# Changing a nanobody against a Mobiluncus protein

The target is a dinitrogenase iron-molybdenum cofactor biosynthesis domain-containing protein from Mobiluncus.

Target sequence: MDMKLDIRSRNVATGELMNAAEEAQWLRNQLAPHAPAPTQALVVAVNVDGTTVGGGLGRAREIAVASVTPDGKLSQWRVEGVGWDVWHDQGPHGSHHGRIVSFMRENQVSVVVSGHAGPPMVRTLLKLGILPVLGVGGDAQDAARSAAAEYREMLAQSAG

Starting nanobody, numbered sequentially rather than by an antibody scheme: QVQLVESGGGLAKPGGSLRLSCVATGTIPEILAMGWYRQAPGKDRELVAEITSGGSTNYADSVKGRFTISRDDAKNAVYLQMSDLKSEDTAVYYCNIFTMRKSGILSIPAEYWGQGTRVTVSS

The two are predicted to dock like this:
Amino acid sequence: MDMKLDIRSRNVATGELMNAAEEAQWLRNQLAPHAPAPTQALVVAVNVDGTTVGGGLGRAREIAVASVTPDGKLSQWRVEGVGWDVWHDQGPHGSHHGRIVSFMRENQVSVVVSGHAGPPMVRTLLKLGILPVLGVGGDAQDAARSAAAEYREMLAQSAG
Amino acid sequence: QVQLVESGGGLAKPGGSLRLSCVATGTIPEILAMGWYRQAPGKDRELVAEITSGGSTNYADSVKGRFTISRDDAKNAVYLQMSDLKSEDTAVYYCNIFTMRKSGILSIPAEYWGQGTRVTVSS
């Protein structure tokens, strides 16, 4: 008997087995209700180490926040001292994640850029409709523009 | 197709040691983190330890100082060295790989889980 065992990946938020197309559609469905109008700028948050993309989101010292227009122009770049590296070792993990989530919501962040982030943080961000763009290094402003483009491409590929 | 093969579970006495191994095979997307979760009877699955692609580690408070996670990138393997085992460590341990699957410019987060390996700590 031929078994069609197609072990795909599990959705990072729901735990349900999905193939790549189903994961992409699920992600679009998470983002779309929170997406600004296509003519509006996106707010991007970048974990920064000086002018470059920083490492772990949960231990970020500073977060840059900026707007990226539909044509890719970056504006209103500001760097916020957040000291999450200090807070990481204080109190329960849930309250630390709560501080990060509050920052993202207060700034109406649509996209987060970092070198990496742990699975619980990624799950939380996705549930809030925030796209995590990870595995990124190099110039932070370039990364912000590229992440905004990725967000827009994700939304443009709405289910046919 | 990614497959995770876990090994190293079994029976231990309090104060004993076990080493869990998990090897990922197949076409593997960009890995962000590898780790171990556990689930005791009647409880939710919880993170035990994780190690990121950058080498950073994170441990549950209940296992800090007793468990050590490590990875071997050449083998796409992750290990959990468990020492000073306690009855509270009794659970099914699951290997987890957290990835970003690329599709054109899109990066899609995805997880892969092993089937689990039982660890029982009893007198």
């Amino acid at each position: 008997m031929d078994m069609k065992l197609d072990i795909r990946s599990r959705n990072v938020a729901t735990g349900e087995l999905m193939n790549a197309a189903e994961e992409a559609q699920w992600l679009r469905n998470q983002l779309a209700p929170h997406a600004p109008a296509p003519t509006q700028a996106l707010v991007v948050a970048v974990n920064v180490d000086g002018t470059t993309v920083g490492g772990g989101l949960g231990r970020a010292r500073e977060i840059a926040v900026a707007s990226v227009t539909p044509d890719g122009k970056l504006s209103q770049w500001r760097v916020e001292g957040v000291g999450w590296d200090v807070w990481h070792d204080q109190g329960p993990h849930g309250s630390h994640h709560g501080r990060i989530v509050s920052f993202m919501r207060e700034n109406q962040v649509s996209v987060v850029v970092s070198g990496h982030a742990g699975p619980p943080m990624v799950r939380t961000l996705l549930k809030l409709g925030i796209l995590p763009v990870l595995g990124v290094g190099g110039d932070a402003q370039d990364a912000a523009r590229s992440a905004a483009a990725e967000y827009r491409e994700m939304l443009a590929q709405s289910a046919g | 197709q990614v497959q995770l093969v876990e090994s190293g579970g079994g029976l231990a006495k309090p104060g004993g040691s076990l080493r869990l191994s998990c090897v990922a095979t197949g076409t593997i997307p960009e890995i962000l983190a590898m780790g171990w979760y556990r689930q005791a009877p009647g409880k939710d699955r919880e993170l035990v330890a994780e190690i990121t692609s950058g080498g950073s580690t994170n441990y549950a408070d209940s296992v800090k100082g007793r468990f050590t996670i490590s990875r071997d990138d050449a083998k796409n393997a992750v290990y959990l060295q468990m020492s000073d085992l306690k009855s509270e460590d009794t659970a099914v341990y699951y290997c987890n790989i957290f990835t970003m699957r690329k599709s054109g410019i899109l990066s899609i987060p995805a997880e892969y889980w092993g089937q689990g390996t039982r660890v029982t700590v009893s007198s």

All structures and binding outcomes here are computed predictions, not laboratory measurements.

1. Is the T52Y design predicted to bind more tightly than the starting nanobody? Yes, and it becomes the current lead. Thr52, in the binder's CDR2, rests against target His116, and tyrosine keeps that partner. Its broad ring may cover the histidine better. Elsewhere, binder Ser107 loses a hydrogen bond to target Glu150.

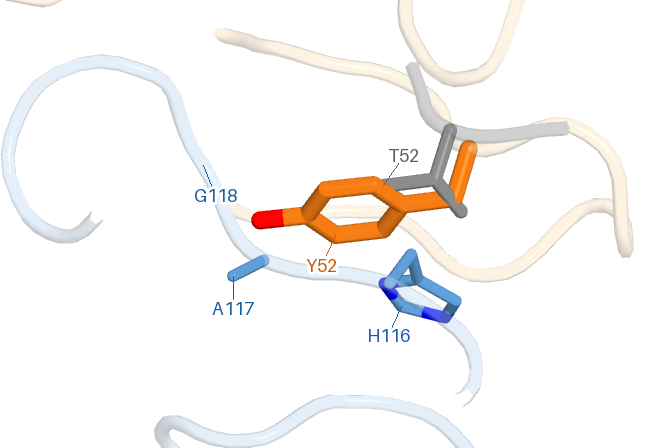
T52Y, with the old side chain gray, the new one orange, and target His116, Ala117 and Gly118 blue. Dashes in these pictures mark polar contacts in a single prediction; the text counts only contacts that most of the models share.

2. Is G54D+L106M likely to make the binder stickier? Yes, it is predicted to be stickier, and both changes are kept. In CDR2, Gly54 has no stable partner, whereas Asp54 touches target His116 and hydrogen-bonds to it. In CDR3, Leu106 meets target Glu150, Glu153 and Met154, while Met106 retains only Met154. The new hydrogen bond is a plausible source of the gain, but neither change is tested alone.

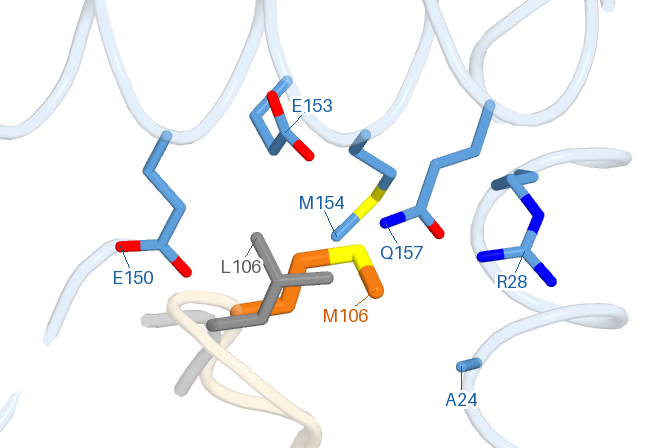
L106M with target Glu150, Glu153 and Met154.

3. Where does Y112L land relative to the current lead? Below it in predicted binding. Either side chain at this CDR3 position touches target Ser9, but with leucine, binder Gln1 loses its hold on target Arg8, and binder Phe98 parts from target Leu134. The tyrosine may help seat other parts of the interface.

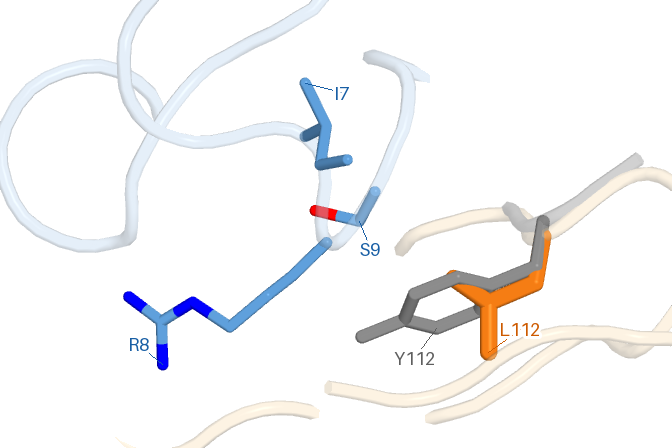
Y112L with target Ile7, Arg8 and Ser9.

4. Does K102F tighten predicted binding compared with the current lead? No, predicted binding is far weaker. Lys102 in CDR3 only grazes target Ala20, yet with phenylalanine the binder cannot be placed reliably. So slight a contact does not explain the loss, though a charged side chain may suit this spot better than an oily ring.

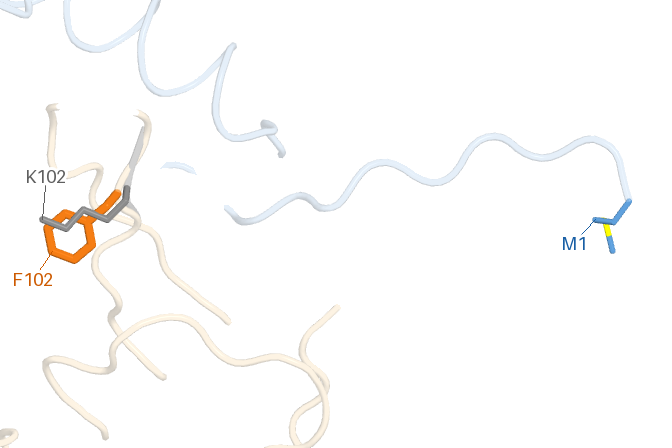
K102F with target Met1.

5. Should we expect M106F+Y112A to make the binder stickier? No, it is predicted to be far less sticky. Binder Phe106 reaches beyond methionine's partner, target Met154, to Glu150, Glu153 and Gln157 on the same helix. Binder Ala112, however, gives up target Ser9, and binder Gln1 loses its hydrogen bond to the backbone of target Arg8. Given Y112L, removing the tyrosine probably contributes, though the phenylalanine may also cost something.

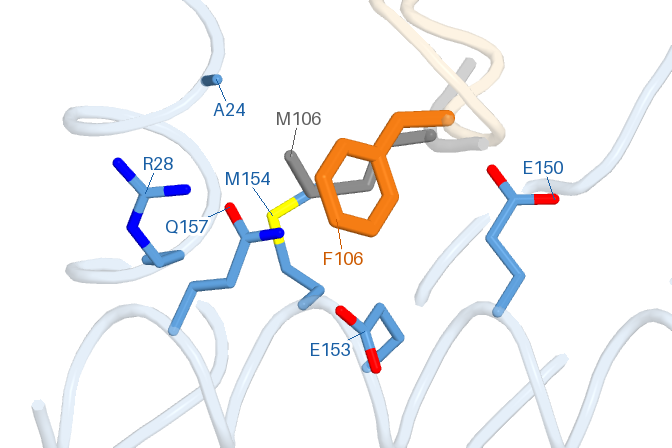
M106F with target Glu150, Glu153, Met154 and Gln157.

6. Where does S103I+P109Y stand against the current lead? Above it in predicted binding, so both CDR3 changes carry forward. Ser103 only brushes target Ala20 and Ala24, while the more hydrophobic Ile103 settles against Ala20. Pro109 lies against target Val12 and Val122; Tyr109 instead reaches the target strand at Pro132 and Leu134, touching both and hydrogen-bonding to their backbone. A ring tipped with a hydroxyl suits nonpolar side chains beside an open backbone, although the credit cannot be divided between the changes.

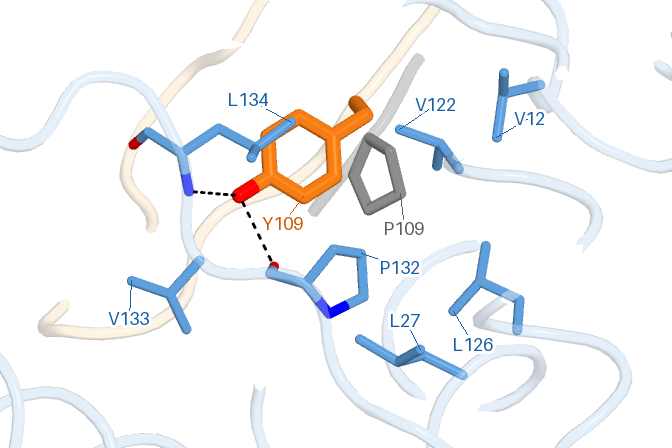
P109Y with target Val12, Val122, Pro132 and Leu134.

7. Is the Y59F design modelled as binding more tightly than the current lead? No, predicted binding is essentially unchanged, and Tyr59 stays. Neither ring at this CDR2 position makes lasting contact with the target, which probably explains why the hydroxyl matters little.

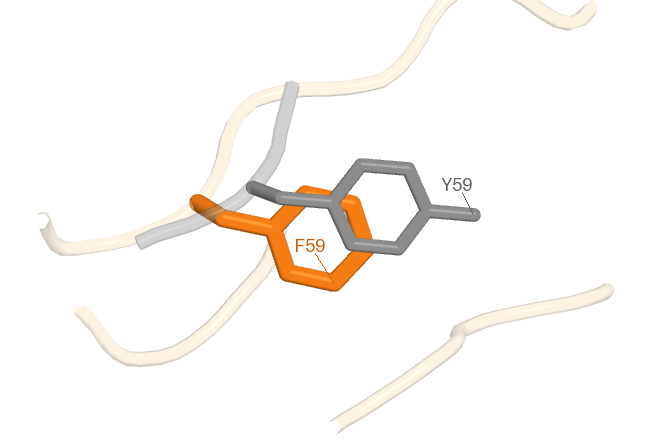
Y59F, with no target residue near enough to draw.

8. Is M106D likely to give a stickier binder? No, it is predicted to be less sticky. Binder Asp106 still touches target Met154 and adds a salt bridge with target Arg28, so the contacts alone do not explain the drop. One possibility is that the nearby target Glu150 and Glu153 repel another negative charge.

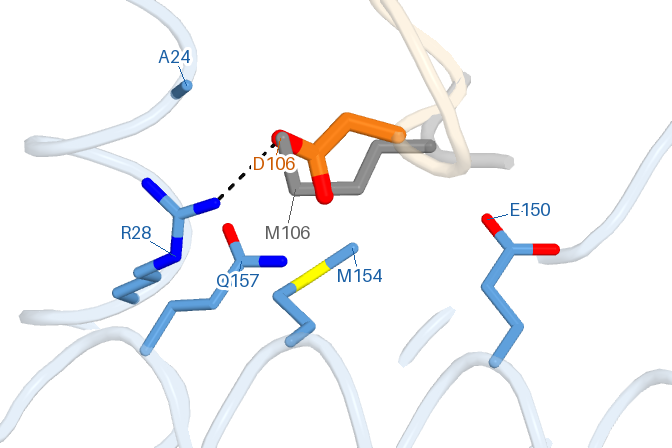
M106D with target Arg28, Glu150 and Met154.

9. Where does F98K+Y109F land relative to the current lead? Far below it in predicted binding. Phe98 in CDR3 sits on a hydrophobic patch of target Val12, Pro119, Val122 and Leu134, while binder Tyr109 holds the adjoining strand. Neither replacement keeps a stable contact. The binder shifts, losing backbone hydrogen bonds with target Arg10, Arg59 and Glu150. Lysine brings charge to an oily surface and phenylalanine lacks the bonding hydroxyl, so either or both could be responsible.

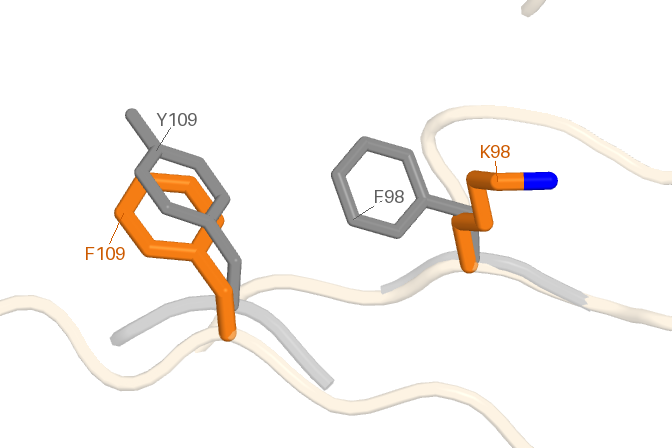
F98K+Y109F, with the old binder laid onto the new pose and no target residue near enough to draw.

10. Is the L32V design expected to bind more tightly than the current lead? No, modelled binding is weaker. Leu32 in CDR1 leans on target Leu134, whereas Val32 touches target His116 instead. Valine is still hydrophobic, but seems too short to keep the leucine-to-leucine contact.

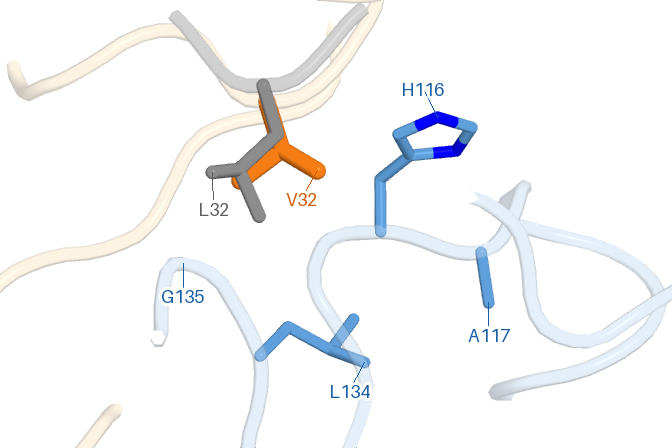
L32V with target His116, Ala117, Leu134 and Gly135.

11. Is F98R+Y109H likely to make the binder stickier? No, it is predicted to be far less sticky. No reliable bound arrangement emerges, so the new contacts are unknown. Arginine plausibly suits the target's hydrophobic patch as poorly as lysine, and histidine may fall short of the backbone at target Pro132 and Leu134. Their effects cannot be separated here.

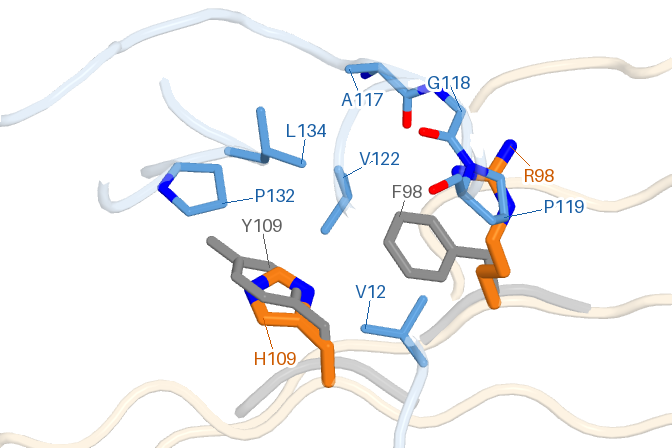
F98R+Y109H laid onto the earlier design's pose, with target Val12, Pro119, Val122, Pro132 and Leu134.

12. Where does L32T place against the current lead? Far below it in predicted binding. Binder Thr32 loses target Leu134 and finds no lasting substitute. Threonine is about the size of valine but fares worse, suggesting that polarity adds to the cost of a shorter reach.

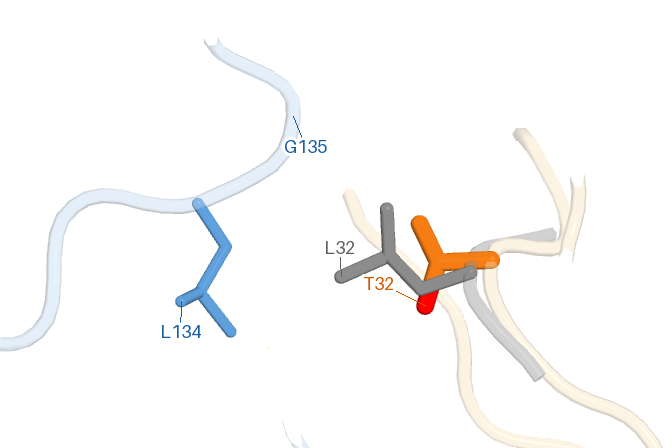
L32T with target Leu134 and Gly135.

13. Does A110G tighten predicted binding compared with the current lead? Yes, and the change is kept. Alanine and glycine at this CDR3 position both merely skim target Ser9 and Arg10. The gains appear elsewhere: binder Val2 forms a backbone-to-backbone hydrogen bond with target Ile7, binder Tyr112 also meets Ile7, and binder Ile105 reaches target Ala149. Glycine's flexibility may let the loop and the target's N-terminal stretch fit together more closely.

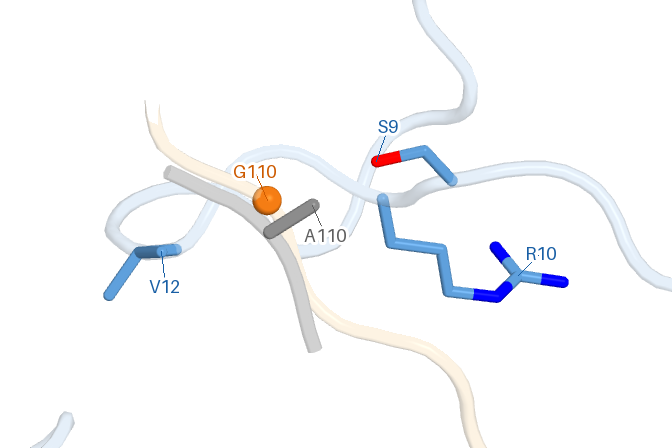
A110G with target Ser9, Arg10 and Val12.

14. Should we expect F98Y to make the binder stickier? No, it is predicted to be less sticky. Binder Tyr98 keeps target Pro119 and Val122 but trades Leu134 for Val12. New contacts form around target Ile7, yet binder Val2 loses its hydrogen bond there, as does binder Thr57 with target Arg59. Even an added hydroxyl seems to sit poorly on this nonpolar patch.

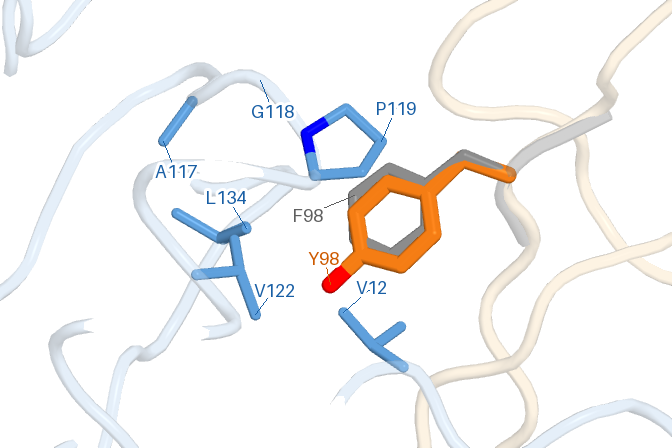
F98Y with target Val12, Pro119, Val122 and Leu134.

15. Where does Y109S land relative to the current lead? Far below it in predicted binding, with no dependable placement on the target. Serine keeps a hydroxyl, but probably cannot carry it to the backbone of target Pro132 and Leu134 or cover those residues as the ring does. Made alone, this change shows how much the modelled interface depends on binder Tyr109.

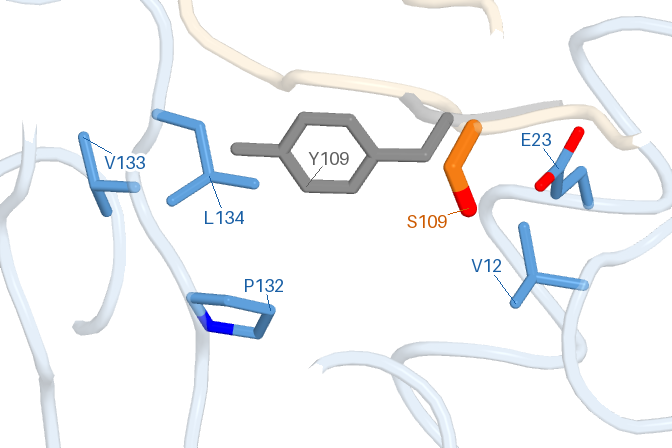
Y109S with target Pro132, Val133 and Leu134.

The best design carries T52Y+G54D+S103I+L106M+P109Y+A110G. It is predicted to bind far better than the starting nanobody, and its interface is modelled with confidence.

Final sequence: QVQLVESGGGLAKPGGSLRLSCVATGTIPEILAMGWYRQAPGKDRELVAEIYSDGSTNYADSVKGRFTISRDDAKNAVYLQMSDLKSEDTAVYYCNIFTMRKIGIMSIYGEYWGQGTRVTVSS

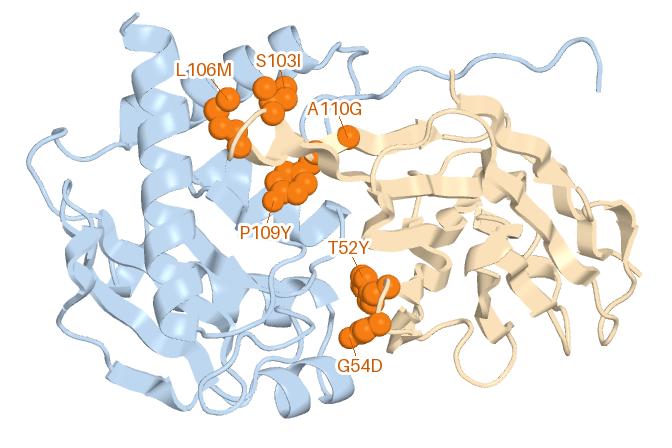
The final complex, with the target pale blue, the binder pale orange, and side chains that differ from the start as orange spheres.

Against this target, the predictions favor a binder that covers the hydrophobic surface around target Pro119, Val122 and Leu134. That calls for a nonpolar ring at binder position 98, leucine's reach at 32, and a tyrosine at 109 that can also hydrogen-bond to the strand backbone.

Around that core, they favor binder Tyr52 and Asp54 beside target His116, and an uncharged side chain such as methionine at 106 against the target's acidic helix. Binder Ile103 suits target Ala20, although it, like Asp54, is never tested alone. Along the target's N-terminal stretch, the preferred binder has a flexible Gly110 and an aromatic Tyr112. Between them, the unchanged Glu111 pairs with the backbone of target Arg10 and forms a salt bridge with target Arg123.

The predictions argue against added polarity at binder position 98, shorter side chains at 32, 109 and 112, aspartate at 106, and phenylalanine at 102. They also favor judging the whole interface, since a design can gain a salt bridge or wider contact at one position and still be predicted to bind less well.